# Nanobody changes against a corrinoid adenosyltransferase

The target is a corrinoid adenosyltransferase from Chloroflexota, possibly one domain of the full protein. The site spans several helices and an adjoining loop running from L104 to V111.

Target sequence: MAEFFTGRGDDGTTGLLGPERIPKHHPRAEAMGAVDEAAAALGLARALLTDESLRSTLLDAQRDLYHLMAEVAAPGEAAGRFRVIDAARVAWLEDEIRRLSHGLRVPSGFVVGGDSPPGGALDLARTVVRRAERRLAGLVDDGQVENVQLLRYLNRLSSLCFVMILAEYQRSGIDPTPARR

Starting nanobody: QVQLVESGGGLVQAGGSLRLACIASGRTFDIGTMAWFRQAPGKEREFVAAIRWSDGKTYYGESVKGRFTISRDNAKNTVYLQMNRLKPEDTAVYFCAADNIVTDIVGSPNLYQFWGQGTQVTVSS

Structure prediction before any mutation:
């Protein structure tokens, strides 16, 4: 079970005798919350997609995010007990991106999301993943998280979301909408 | 955080050349790709060129192929854009961008998290 130390149920009203955990865990709690939200956004995208390969990839990514959250939640030396996300999992994302990128037309300018329900959901997921990445980067900078593969994972995951948007549009005959015209 | 600073812009006559530089600083981690984009008044930001950090593979937008060359200096965390045979339609603000992109999908500005402030290039007829 991932522990981001909010097991009391009445956060913000925690006992005064344990204040140091709350202040020290606030950035960690924000990062875990952002990753949790990212997993939920991937879940929404998966629910709207009909392509079984894309659905399977997103489910695997959601499971990886669960492991990532568990490692981030674990303070100090305990983090090693939860270390599942490694270079091989990052390589898996890179392989999926390469596979989905084959034959893909890539827009040369900014595009806006929302040209289909799964495309919109994937675009939201992409931005939530990027926010989670920024929160985790802060923990890595502060020495609170040692495993840099977690940060690389989130970076690749947002790229995967973007590639999936384009792949879904191309299969559906949808031209992405430019941000300007 | 990664900071990107462009330099080398300016005014040049058609047919001339300019060399832009982009220096990266801050977190020295896993920058996978650095790229140049440009934006002319009233137009979308468009891909110009990119270089993958690991192997030096280069990518070019169709409108600049054969005229522009992207290169890197790993020791200085710097990327250069040599722009030759400049045309008035190359007039734009040129932006440096970076992200940990390790695939061949590099040409969409949506992929980049870090951006410079831009440098103006003006090509007079």
């Amino acid at each position: 079970m991932a522990e981001f130390f909010t097991g009391r149920g009445d956060d913000g009203t925690t006992g005064l005798l344990g204040p140091e955990r709350i202040p020290k865990h606030h950035p960690r709690a924000e990062a875990m919350g952002a990753v949790d939200e990212a997993a939920a956004a991937l879940g929404l995208a998966r629910a709207l997609l009909t392509d079984e390969s894309l659905r399977s990839t997103l489910l695997d990514a959601q499971r990886d995010l669960y492991h990532l959250m568990a490692e981030v939640a674990a303070p100090g030396e305990a983090a090693g007990r939860f270390r599942v996300i490694d270079a091989a999992r990052v390589a898996w994302l890179e392989d999926e991106i390469r596979r989905l990128s084959h034959g893909l037309r890539v827009p040369s300018g900014f595009v806006v999301g929302g040209d289909s329900p799964p495309g919109g959901a994937l675009d939201l997921a992409r931005t939530v993943v990027r926010r989670a990445e920024r929160r985790l980067a802060g923990l890595v900078d502060d020495g609170q998280v040692e495993n840099v593969q977690l940060l690389r994972y989130l970076n690749r995951l947002s790229s995967l979301c973007f590639v999936m948007i384009l792949a879904e549009y191309q299969r559906s005959g949808i031209d992405p909408t430019p941000a300007r015209r | 955080q990664v900071q990107l600073v462009e330099s080398g812009g300016g005014l040049v006559q058609a047919g001339g050349s300019l060399r832009l530089a982009c220096i990266a600083s801050g977190r020295t981690f896993d920058i996978g790709t650095m790229a140049w984009f440009r934006q002319a008044p009233g137009k979308e930001r468009e891909f110009v060129a990119a270089i993958r950090w690991s192997d030096g593979k280069t990518y070019y937008g169709e409108s600049v192929k054969g005229r522009f060359t992207i290169s890197r200096d790993n020791a200085k965390n710097t990327v250069y854009l040599q722009m030759n045979r400049l045309k008035p339609e190359d007039t734009a603000v040129y932006f440096c961008a970076a992200d940990n992109i390790v695939t061949d999908i590099v040409g969409s500005p949506n992929l980049y998290q870090f951006w410079g402030q831009g440098t103006q290039v003006t090509v007079s007829s």

All structures and binding effects here are computed, and none is measured. Numbering is sequential along each chain rather than by an antibody scheme. Changes always refer to the binder, and each candidate is compared with the parent sequence, the best design up to that point.

## CDR3 and CDR1 at the helices

The first candidate changes V to D at position 102 and G to S at position 107, both in CDR3. Predicted affinity rises. Valine lay against the target's E94, whereas aspartate forms a salt bridge and a backbone hydrogen bond with its R98. Position 107 only grazes the target loop either way. Charge pairing plausibly helps, though neither change is tested alone. Both carry forward.

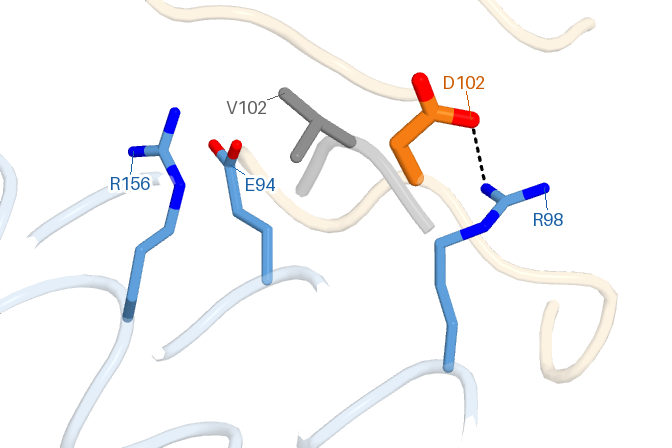
V to D at position 102 near target E94, R98 and R156, with the old side chain gray, the new one orange and target residues blue. In every panel, a dashed line is a polar contact in that particular model; the text counts only contacts that most of the models share.

Next come R to K at position 27 in CDR1, with D to K at position 102 and L to I at position 111 in CDR3. Predicted affinity is lower. Binder K27 keeps the salt bridge to target D141, and I111 still meets target F162. K102, however, gives up the target's R98 and approaches its R156, a possible source of repulsion. The parent sequence stays.

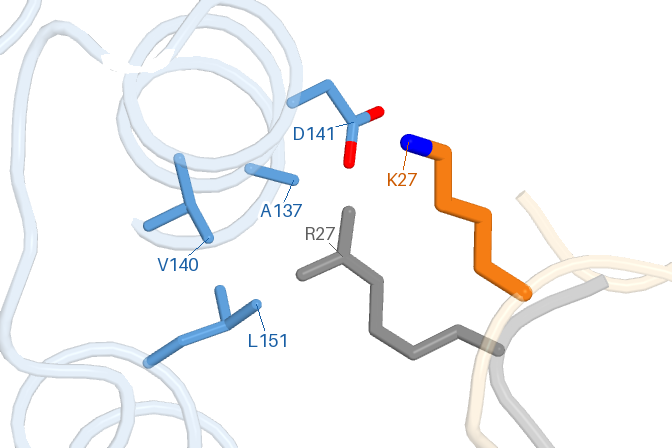
R to K at position 27, with target A137, V140, D141 and L151.

## CDR3 along the target loop and neighboring helices

With S to Y at position 108 alone, predicted affinity falls sharply, and no reliable complex emerges. The serine rested against target F162; a rigid aromatic ring may not fit there. The change is dropped.

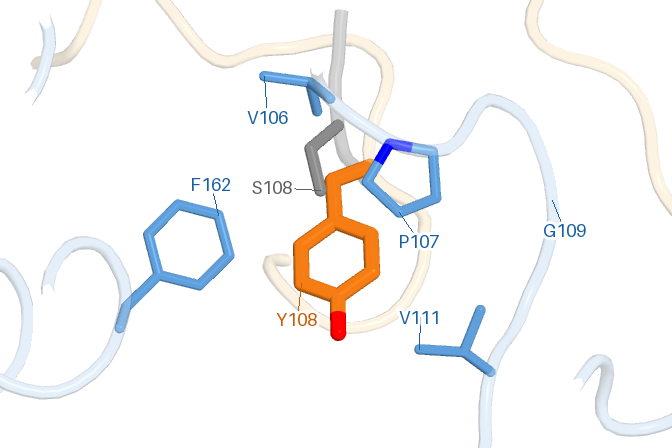
S to Y at position 108, with target V106, P107, V111 and F162.

Changing N to T at position 100 and S to R at position 107 gives higher predicted affinity. Threonine preserves the hydrogen bond to target N155 but loses packing on target R156, while arginine, like serine, just skims the loop. These contacts do not explain the gain. Both changes enter the parent sequence.

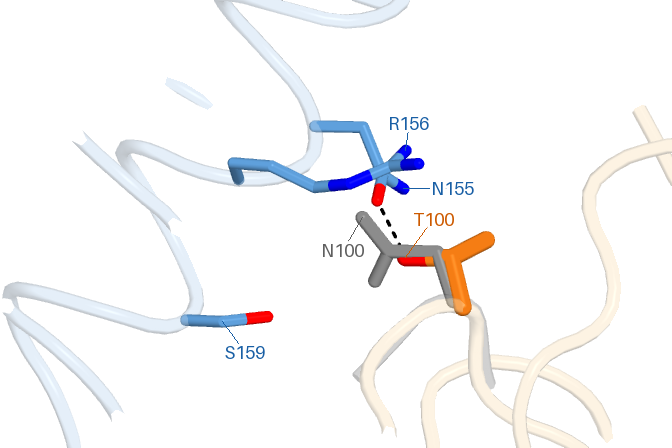
N to T at position 100, with target N155, R156 and S159.

The next candidate makes one change, S to M at position 108, and predicted affinity rises. Serine made only glancing contact in this parent. Methionine packs against the target's V106, P107, V111, F162 and L166, a hydrophobic pocket between loop and helix. Its flexible, unbranched chain probably fills space that serine leaves empty and tyrosine cannot fit. It is kept.

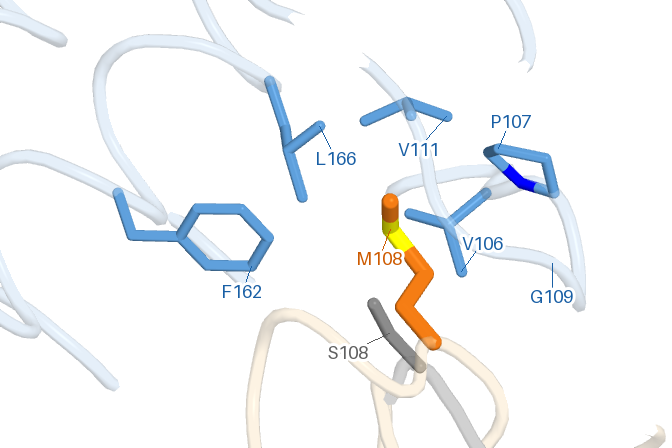
S to M at position 108, with target V106, P107, V111, F162 and L166.

## The CDR1 edge and the CDR3 contacts

For D to Y at position 30 in CDR1 with L to F at position 111, predicted affinity falls. Aspartate made salt bridges with target R152 and R156. Tyrosine instead hydrogen bonds to target E133 and lies against L151 and R152, which may be a poor exchange on a basic patch. Position 111 retains its contact with target F162. Neither change is kept.

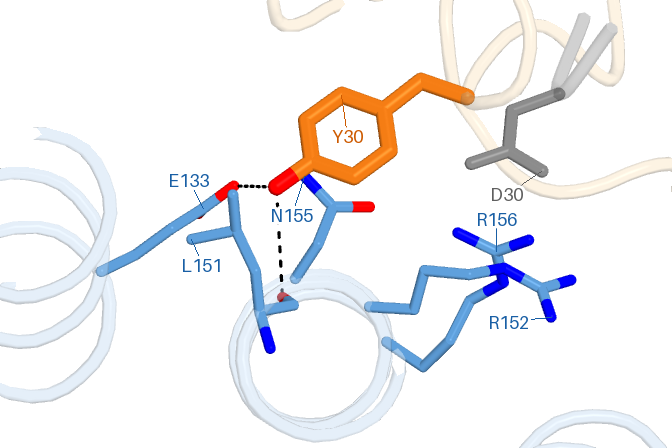
D to Y at position 30, with target E133, L151, R152 and R156.

D to E at position 102 with R to G at position 107 leaves predicted affinity essentially unchanged. By now binder D102 only brushes target R98, as does glutamate. Glycine loses most of the arginine's packing on target S108. Both positions appear tolerant, and the parent sequence remains.

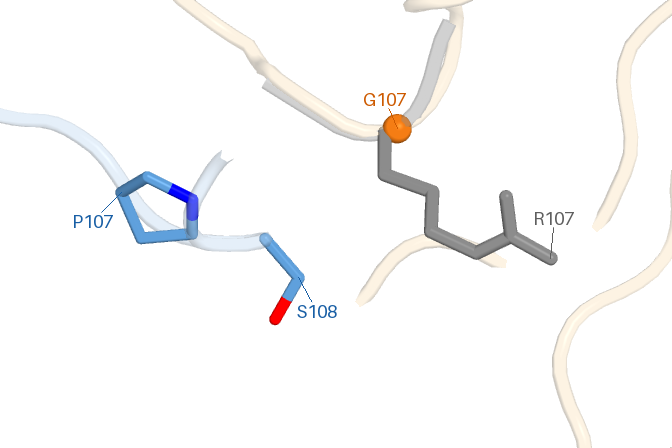
R to G at position 107, with target P107 and S108.

Pairing D to E at position 102 with M to Y at position 108 makes predicted affinity much lower, with no credible bound arrangement. Methionine's pocket packing is given up, and tyrosine is the likelier cause, since it was also damaging alone. The pair is discarded.

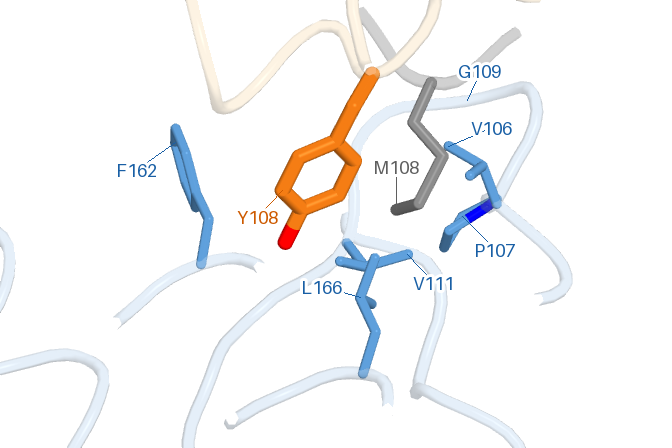
M to Y at position 108, with target V106, P107, V111, F162 and L166.

Predicted affinity falls with R to Q at position 27 and I to L at position 101 in CDR3. Both arginine and glutamine touch target D141 only lightly here. Leucine keeps isoleucine's packing on target I97 but loses S159. Lost charge or altered shape could be responsible, and neither change carries forward.

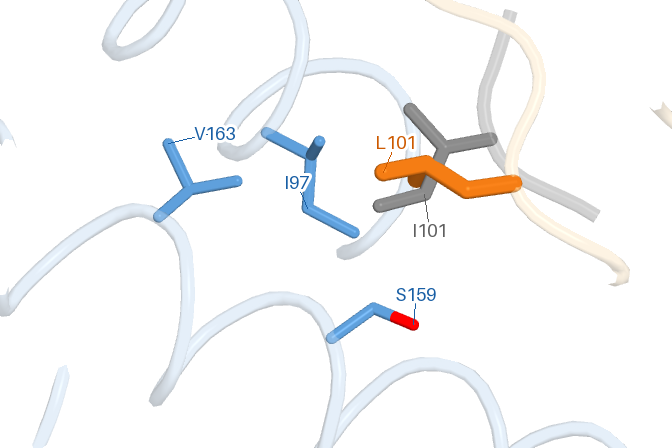
I to L at position 101, with target I97, S159 and V163.

A candidate combines D to L at position 30, D to N at position 102 and L to V at position 111. Its predicted affinity is far lower. Leucine rests on target N155 and cannot replace the salt bridges to R152 and R156. The other two positions keep their contacts, so suspicion falls mainly on position 30, although removing two negative charges may compound the loss. The parent sequence stands.

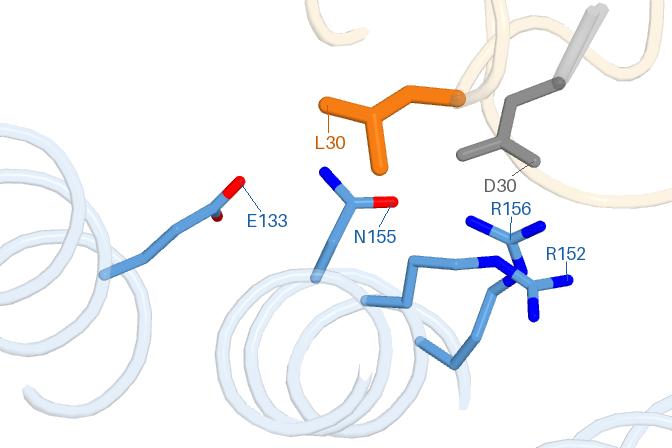
D to L at position 30, with target R152, N155 and R156.

## CDR3 across the helices and loop

I to Y at position 101 and P to T at position 109 together make predicted affinity fall steeply, and the binder's placement is uncertain. Isoleucine packed against target I97 and S159, and proline against target G109 and F110. Tyrosine may crowd the helices, or losing proline may loosen CDR3. Both are dropped.

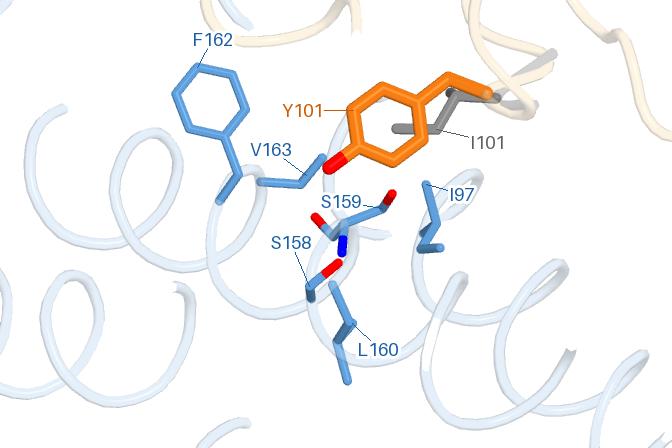
I to Y at position 101, overlaid on the parent's pose, with target I97, S159, F162 and V163.

Another candidate changes I to M at position 101 and N to S at position 110. Predicted affinity is much lower, again without a dependable complex. Binder N110 packed against target F110 and F162 and hydrogen bonded to the backbone of target V111. Serine may be too short for this, though methionine's different shape could also matter. Neither is retained.

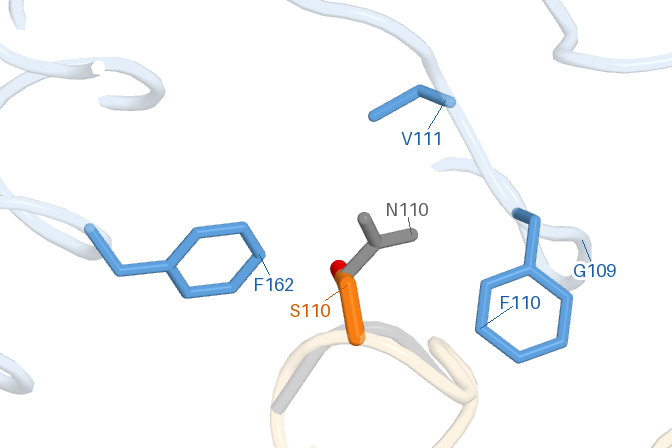
N to S at position 110, overlaid on the parent's pose, with target F110, V111 and F162.

With D to I at position 99 and Q to H at position 113, predicted affinity is higher. Position 99 only grazes target S159 before and after. Glutamine hydrogen bonded to target R130, N155 and S159; histidine keeps the R130 bond and adds packing against that arginine. The ring contact or removal of a largely unpaired charge may help. Both changes join the parent sequence.

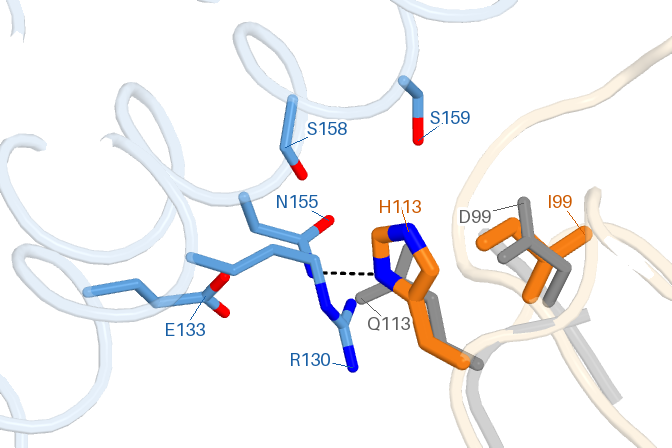
Q to H at position 113 and D to I at position 99, with target R130, N155 and S159.

Next are F to Y at position 29 in CDR1, D to E at position 102 and T to I at position 103. Predicted affinity rises. Position 29 has no stable target contact either way, and position 102 remains at the fringe of target R98. Isoleucine packs against target S101, which threonine scarcely reached in this parent, so its extra bulk is a plausible contributor. All three carry forward.

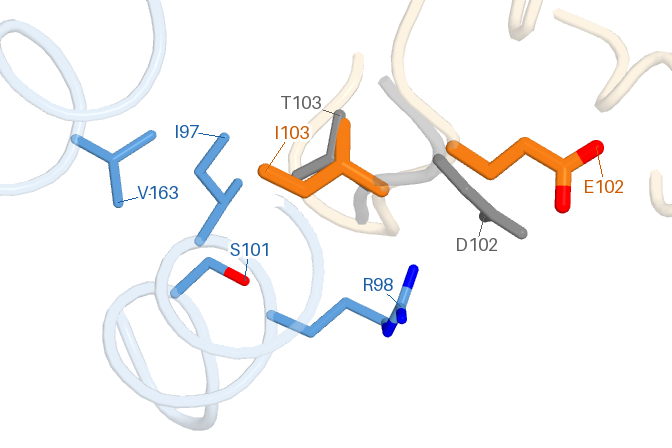
T to I at position 103 and D to E at position 102, with target I97, R98 and S101.

The combination of R to A at position 27, I to L at position 101 and L to I at position 111 has lower predicted affinity. Alanine loses the salt bridge to target D141. Leucine at 101 adds target E94 and R156 to the I97 contact, and position 111 stays on target F162. The added packing may not repay the lost charge pair. The parent sequence is unchanged.

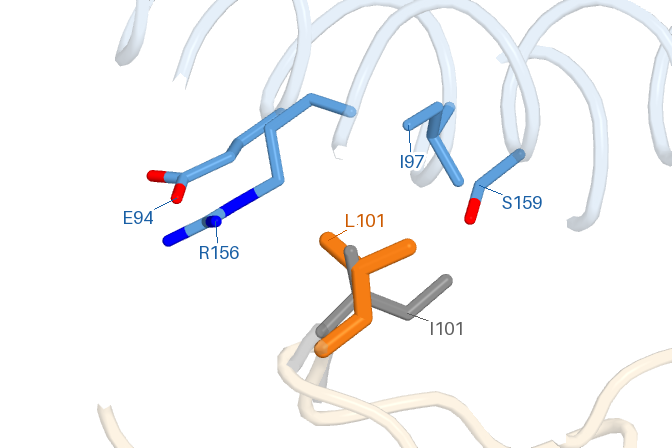
I to L at position 101, with target E94, I97 and R156.

On its own, I to N at position 101 makes predicted affinity fall markedly. Asparagine gains a hydrogen bond to target S159 but abandons packing on I97, and binder I103 loses target S101. A polar amide appears to be a poor substitute for isoleucine's hydrophobic shape. The change is rejected.

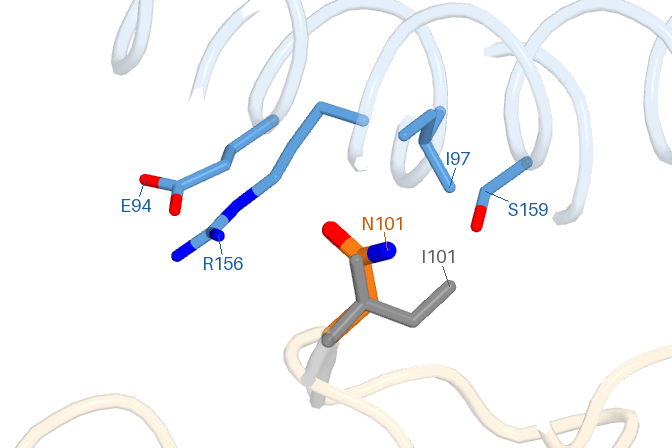
I to N at position 101, with target I97, R156 and S159.

A candidate changes R to Y at position 107, N to I at position 110 and L to V at position 111. Predicted affinity is far lower, and no trustworthy complex forms in the model. The original residues all contacted the target loop or F162. Isoleucine cannot make asparagine's side-chain hydrogen bonds, a possible cause that is not isolated. None is kept.

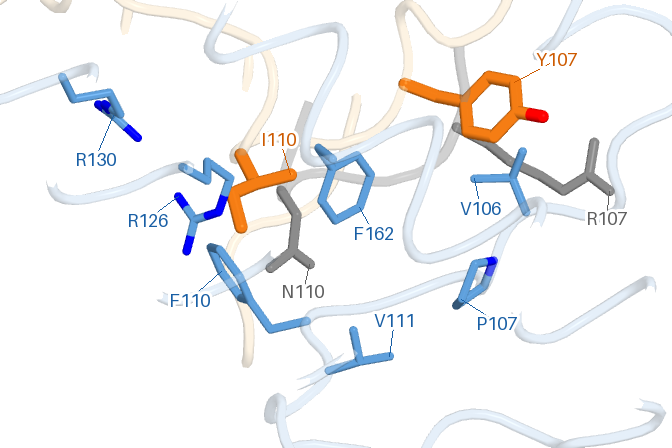
N to I at position 110 and R to Y at position 107, with target V106, F110, V111 and F162.

## What this target wants

The best design is the candidate that introduces Y29, E102 and I103, and it also carries I99, T100, R107, M108 and H113. Its predicted affinity is far higher than that of the starting nanobody, and its interface is modelled with confidence.

Final sequence: QVQLVESGGGLVQAGGSLRLACIASGRTYDIGTMAWFRQAPGKEREFVAAIRWSDGKTYYGESVKGRFTISRDNAKNTVYLQMNRLKPEDTAVYFCAAITIEIDIVRMPNLYHFWGQGTQVTVSS

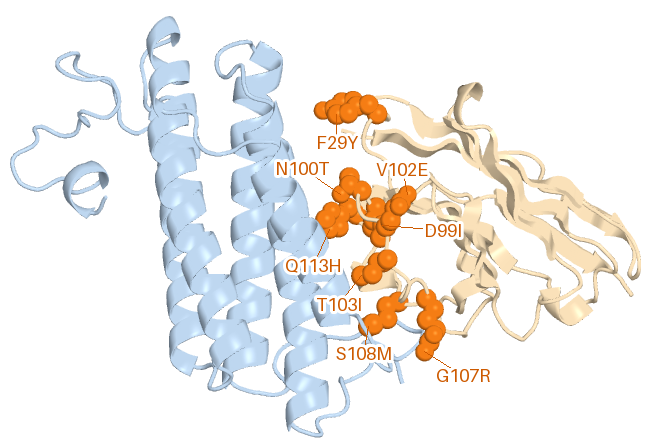
The final complex, with the target pale blue, the binder pale orange and side chains that differ from the start as orange spheres.

The predictions favor a hydrophobic CDR3 core with polar and charged edges. The clearest evidence comes from single changes: flexible methionine at binder position 108 suits the pocket around target F162, and isoleucine at 101 suits target I97. Tyrosine at 108 and asparagine at 101 are strongly disfavored.

Grouped changes give less certain support for keeping binder P109, N110 and L111 against the target's F110, V111 and F162. They also favor binder I103 on target S101, and polar T100 and H113 near target N155 and R130. At the edge, the predictions favor binder R27 opposite target D141 and acidic D30 opposite target R152 and R156. Position 102 accepts either acidic residue and 107 appears to tolerate small or long side chains, but lysine at 102 and loss of either CDR1 charge are best avoided.